Nanobody changes against an Exiguobacterium DUF4258 protein

A histidine, whose ring can both pack and form hydrogen bonds, stands out from a helix of the target, a DUF4258 domain-containing protein from Exiguobacterium. Beside it lies a hydrophobic patch edged with asparagines. All structures and binding outcomes here are computational estimates, and none has been measured.

Target sequence: MKQSTIINRRKSALKRRISLINLTNDINFKRCIATNHAIVRFIERINPQACRITADHAIQHAFKNAEYVGRHVNEAGEPSRVYRNGALIMRLALHENVVITVFAK

Starting nanobody: QVQLQESGGGLVQPGGSLRLSCAASGFTGGPLSMGWFRQAPGKEREFVAASGLYLGRTNYADSVKGRFTISTDNAKNTVYLQMNSLNSGDTAVYYCAASTGFFLSLGPRSKYKYWGQGTQVTVSS

The two are predicted to dock like this:
């Protein structure tokens, strides 16, 4: 087995462990990852003057103080978890703290 | 522990100016909105001005529009109120208010869970 292959296998295993630790911490500390779609929707629907970093930061901070509302199934039958902070609605992936989209109500 | 620290109050003559500051600390994730309310003796606490830190919006009470300007420094979790053309009707204790809630309407007092101790502004000839 070539040395570069061994090094790449070790880096991949470490990356998977770090990803698992981060997911666990996200669940325990109300941390999330905003998708590109969620960031674009924040800018389109909520603050057109925000840059992408500002939108991502806003979603992160809003989620930390958000309340669980329930589940939602879209027209394609895809389930999501719904969180709310005031007027901001955040839809998350079912099993991960990944914010798929946002809108104001 | 969440704290809001106001500064900049004082005594000023009619037509004068003051600048109020309020720094927020101790928030998990920081505040999403900050604003100013005021209370004159014998009156109810009333809205003055507020800003959504990530919303790109500000709101003003009609009585202060054109005279007062709210601004924020998001990196410092700080809100400022520039008060120009002051008159005796502006005499009050000014309270900083903050929320971790994301709101489109920034005026209702019930939206703000965190309050400073207040700073006195007195406009006297």

Numbering is sequential along each chain, rather than by an antibody scheme. In the starting model, the binder's CDR1 meets that histidine, target H61, through G29 and L32. Y54 in CDR2 rests on target H57 and A58, while F102 in CDR3 covers the patch formed by target F42, I46 and L88. All changes are in the binder, and each mutant is compared with the parent sequence, the best design up to that point.

Mutant 1. S33A is predicted to improve binding and becomes the parent sequence. This CDR1 position makes no lasting contact with the target as either serine or alanine, so the contacts do not explain the gain. Removing the hydroxyl may affect how the loop sits next to binder L32.

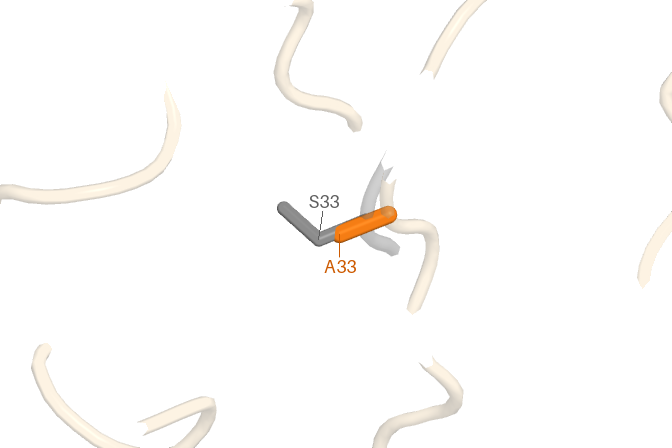
S33A, with no target residue near enough to draw; close-ups show the old side chain in gray, the new one in orange and target residues in blue. Only one of the repeated predictions is pictured each time, with dashes for its possible hydrogen bonds; the text goes by what most predictions agree on, which may be fewer bonds.

Mutant 2. With Y54S, predicted affinity falls sharply. In the parent sequence, the tyrosine lies against target H57, A58 and H61 and hydrogen-bonds to H61, while its backbone bonds to target N47. Serine keeps a hydroxyl but lacks the ring and the reach, and the mutant cannot be placed reliably on the target. The broad aromatic side chain probably anchors CDR2 on this helix, and Y54 stays.

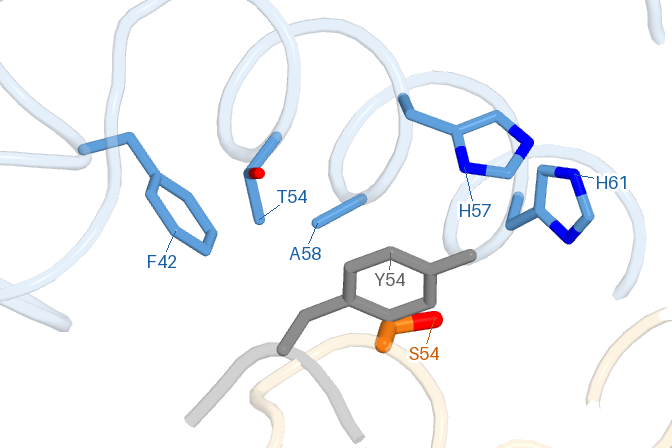
Y54S beside target F42, T54, H57, A58 and H61.

Mutant 3. T100L is expected to give a weaker binder and is dropped. At this CDR3 position, both residues pack against target N65 and hydrogen-bond through the backbone to target N85. The unchanged contacts leave the loss unexplained, though a small, polar threonine may suit these asparagines better than leucine does.

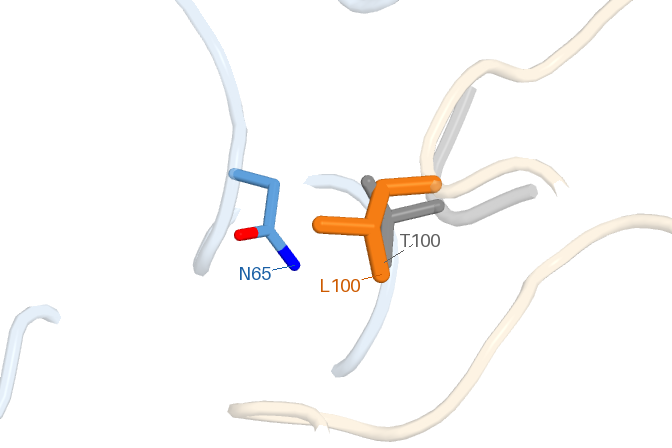
T100L next to target N65.

Mutant 4. Predicted affinity rises with L53R/L55I, and both CDR2 changes are carried forward. L53 has no steady partner, whereas R53 lays its long side chain against target H61. Position 55 remains marginal, with leucine grazing target I46 and N47 and isoleucine only N47. In CDR1, the G30 backbone gains a hydrogen bond to H61 as the T28 backbone loses its bond to target N65. Fuller engagement of the histidine is a plausible cause, but neither change is tested alone.

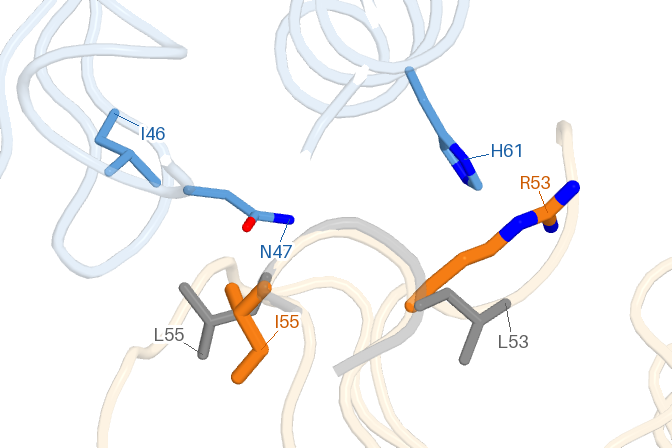
L53R/L55I with target I46, N47 and H61.

Mutant 5. R53I/Y54K is predicted to impair binding severely and is discarded. It replaces neighbouring CDR2 side chains that both rest on target H61, and no dependable bound arrangement emerges. A flexible, charged lysine is probably a poor substitute for the tyrosine ring, and losing the arginine may add to the cost.

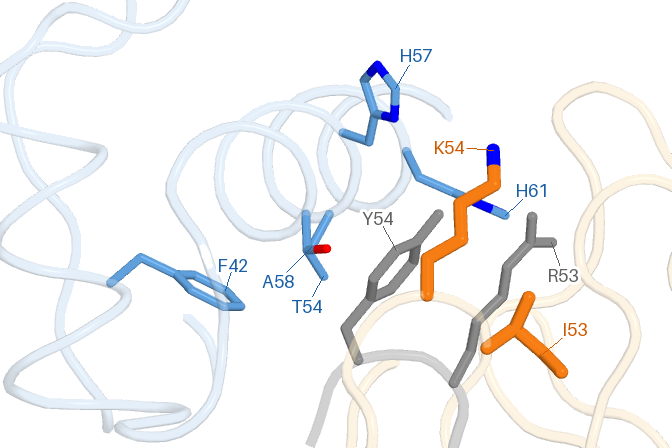
R53I/Y54K near target H57, A58 and H61.

Mutant 6. Y54L/L104V is expected to be a much weaker binder, so the parent sequence stands. There, L104 in CDR3 only brushes target I46 and A104, while Y54 lies firmly against the helix. The mutant's position on the target is uncertain. Leucine offers neither tyrosine's flat face nor its hydrogen bond to target H61, making Y54L the likelier cause, although the valine may contribute.

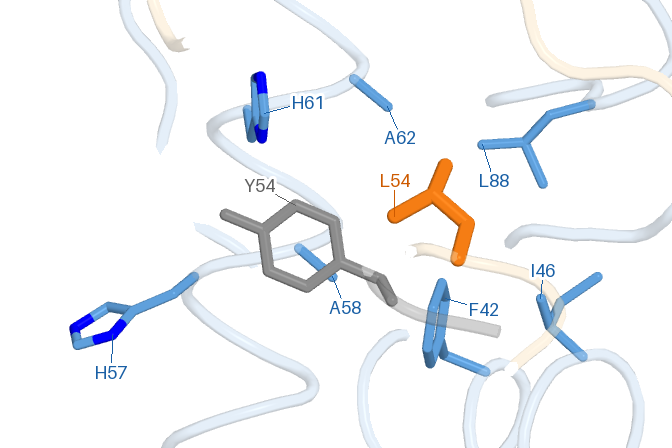
Y54L among target F42, I46, H57, A58 and H61.

Mutant 7. For L32F/F102I, predicted affinity drops steeply, and neither change is kept. In the parent sequence, L32 sits against target H61 and A62. F102 contacts target F42, I46, N85 and L88, and its main chain hydrogen-bonds to N85 and to the backbone of target A87. The mutant yields no trustworthy complex. Phenylalanine may crowd position 32, the shorter isoleucine may underfill the hydrophobic patch, or both.

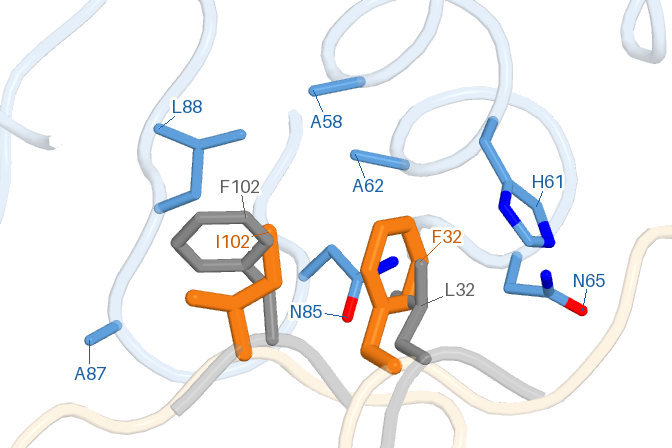
L32F/F102I with target H61, A62, N85, A87 and L88.

Mutant 8. G107D leaves predicted binding essentially unchanged and is not adopted. Neither glycine nor aspartate makes a persistent target contact from this part of CDR3. The added charge is probably tolerated because it lies outside the interface.

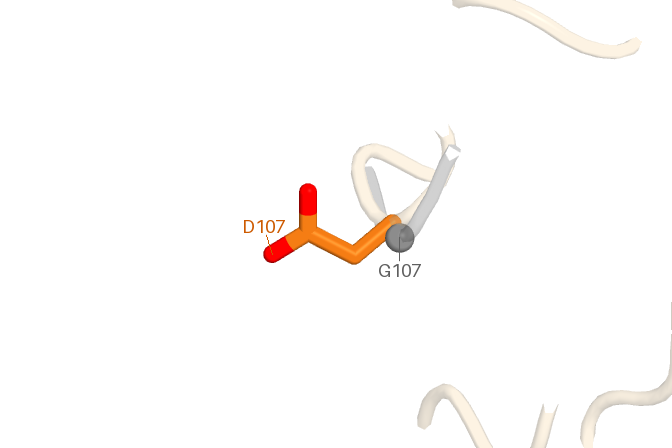
G107D, with no target residue close enough to be shown.

Mutant 9. Y54W/L104R is predicted to impair binding greatly and is set aside. Tryptophan preserves the packing on target H57, A58 and H61 and a hydrogen bond to H61, but the backbone bond to target N47 disappears. R104 gains a hydrogen bond to the backbone of target K105. Meanwhile, binder G30 loses its bond to H61, and R53 no longer rests on that histidine. The larger ring may displace its neighbours, or the arginine may shift the binder; either way, the new bond does not appear to repay the losses.

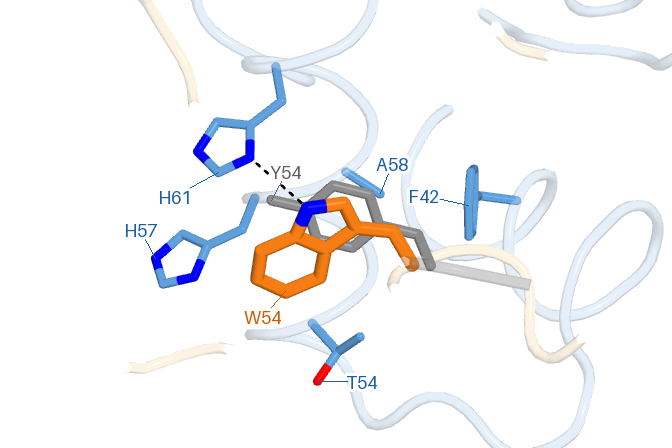
Y54W beside target F42, T54, H57, A58 and H61.

Mutant 10. G29S/R57K is expected to be a stronger binder and becomes the new parent sequence. In CDR1, S29 keeps glycine's backbone hydrogen bond to target H61 and adds packing against H61 and K64. Binder position 57 in CDR2 has no stable target contact before or after. The added packing points to the serine, although the paired changes cannot be separated.

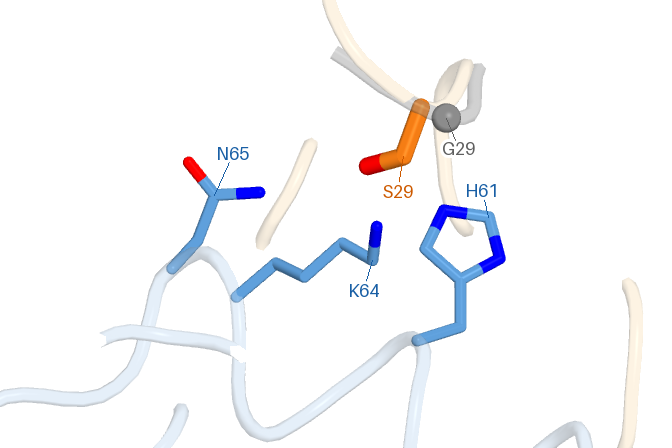
G29S with target H61, K64 and N65.

Mutant 11. Predicted affinity falls with G56S/G101A, and both glycines stay. In CDR2, S56 turns a faint contact with target N47 into a hydrogen bond. In CDR3, A101 skims target N85 and G86, where glycine skims only N85. These contacts do not account for the decline. Glycine allows backbone shapes that other residues resist, and one or both loops may need that freedom.

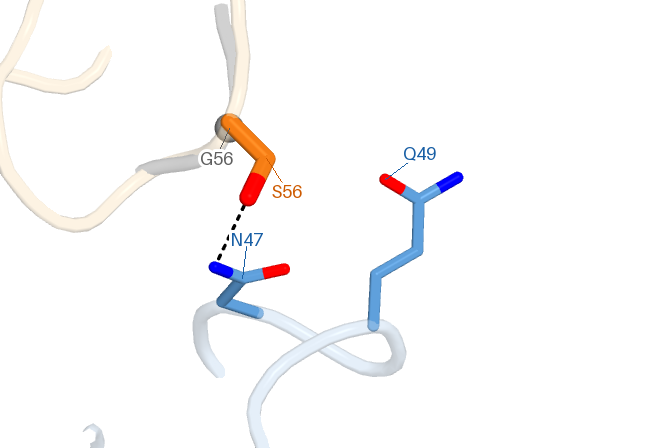
G56S near target N47 and Q49.

Mutant 12. G30T/G101T is expected to bind far more weakly and is dropped. T30 retains the backbone hydrogen bond to target H61 and adds a side-chain bond, while T101 lightly touches target N85 and G86. Their neighbours lose out, however: binder S29 gives up its backbone bond to H61, and F103 its packing on G86. Branched side chains in place of glycine may distort the loops enough to outweigh the added bond.

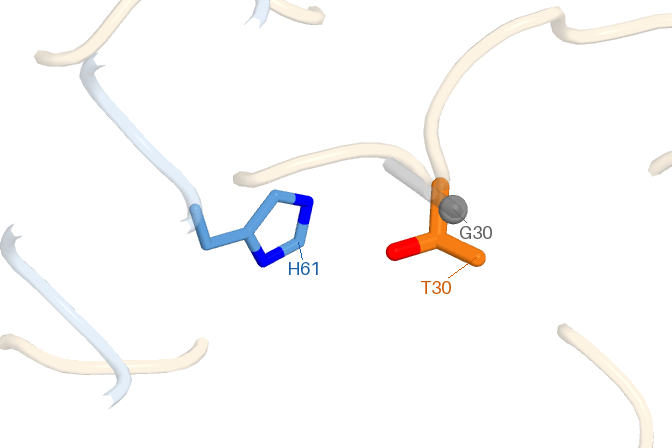
G30T next to target H61.

Mutant 13. Y54T/F103V brings a large fall in predicted affinity and is not retained. Small branched residues replace the Y54 ring on the target helix and the F103 ring on target G86, and the binder finds no convincing placement. Both probably reach less far across their surfaces. Since losing Y54 alone is so costly in mutant 2, the share due to F103V is unclear.

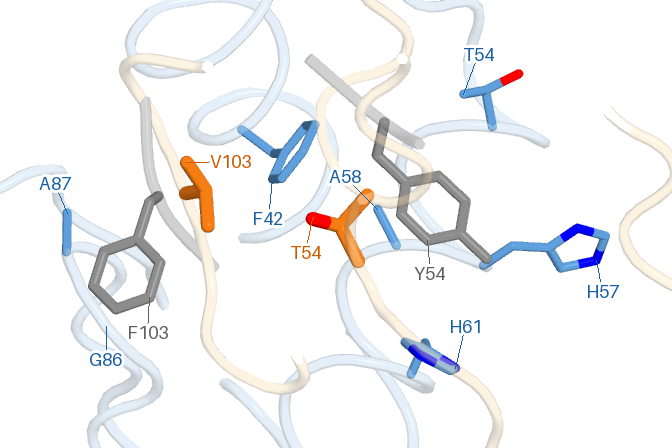
Y54T/F103V with target H57, A58, H61, G86 and A87.

Mutant 14. Y54H/F102T is predicted to impair binding heavily, leaving the parent sequence in place. The modelled complex is too uncertain to assign contacts. Histidine is aromatic but shorter than tyrosine, and may not span target H57, A58 and H61. A small, polar threonine also seems ill suited to replace phenylalanine on target F42, I46 and L88.

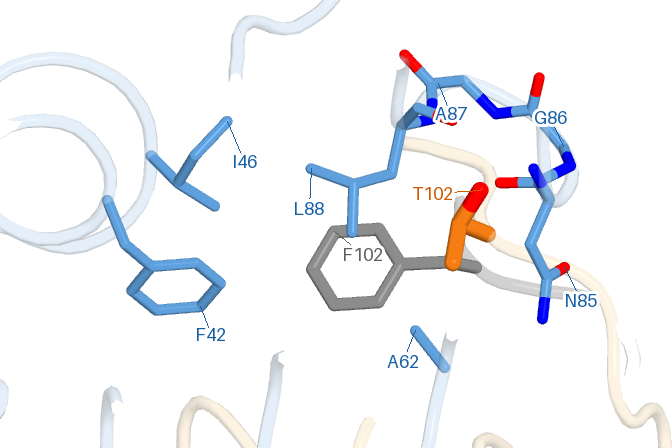
F102T laid onto the parent sequence's pose, with target F42, I46, N85, A87 and L88.

Mutant 15. L32A/G56P is expected to be a much weaker binder and is discarded. Alanine only grazes target H61, where leucine packs on H61 and A62. P56 now presses against target N47, binder I55 against I46, and binder F102 against A58 and H61. Yet H61 loses its hydrogen bonds with the S29 backbone and Y54, along with its packing against R53. Shrinking position 32, stiffening CDR2, or both seem to rearrange the interface at the expense of these interactions.

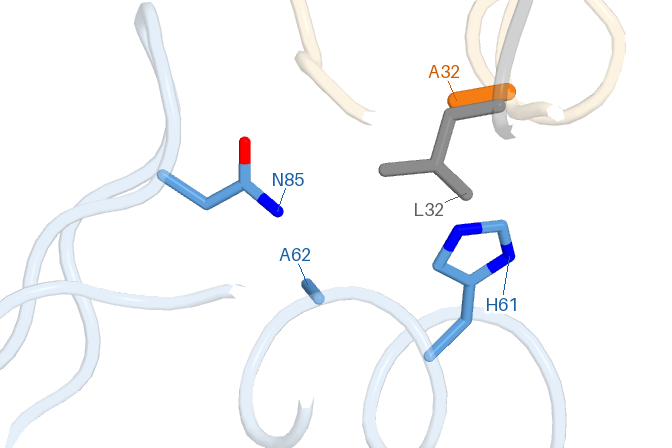
L32A near target H61, A62 and N85.

Mutant 16. With Y54L/I55F, predicted affinity falls far below that of the parent sequence, which is kept. Y54 covers the target helix while I55 scarcely reaches target N47, and replacing both leaves no reliable binding geometry. An aromatic ring at position 55 apparently cannot make up for the one removed next door.

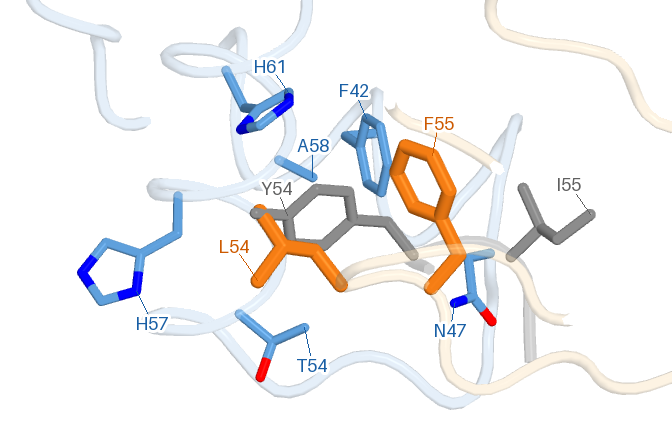
Y54L/I55F with target N47, H57, A58 and H61.

The best design overall is mutant 10, which carries G29S/S33A/L53R/L55I/R57K. It is predicted to bind far better than the starting nanobody, and its interface is modelled with confidence.

Final nanobody: QVQLQESGGGLVQPGGSLRLSCAASGFTSGPLAMGWFRQAPGKEREFVAASGRYIGKTNYADSVKGRFTISTDNAKNTVYLQMNSLNSGDTAVYYCAASTGFFLSLGPRSKYKYWGQGTQVTVSS

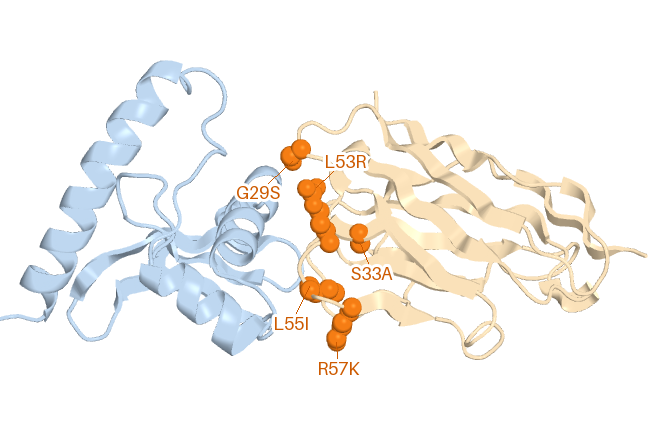
The final complex, with the target in pale blue, the binder in pale orange and the side chains that differ from the start as orange spheres.

Against this target, the predictions favor a binder that surrounds H61 and covers the adjacent hydrophobic patch. Binder S29 and G30 offer the histidine backbone hydrogen bonds, L32 supplies a medium-sized aliphatic side chain, and R53 adds a long one. Position 54 favors tyrosine, for its ring and hydrogen bonding: every mutant replacing it fares far worse, though only serine is tested alone. In CDR3, the preferred arrangement has threonine at 100 beside target N65 and N85, aromatic F102 on target F42, I46 and L88, and F103 over target G86. Support for both phenylalanines comes only from contacts and paired changes. Away from the interface, alanine is favored over serine at binder position 33.

The predictions argue against shrinking those aromatic residues and, less directly, against resizing L32 or replacing the loop glycines at 30, 56 and 101. They also disfavor gaining a new contact at the price of existing ones around target H61.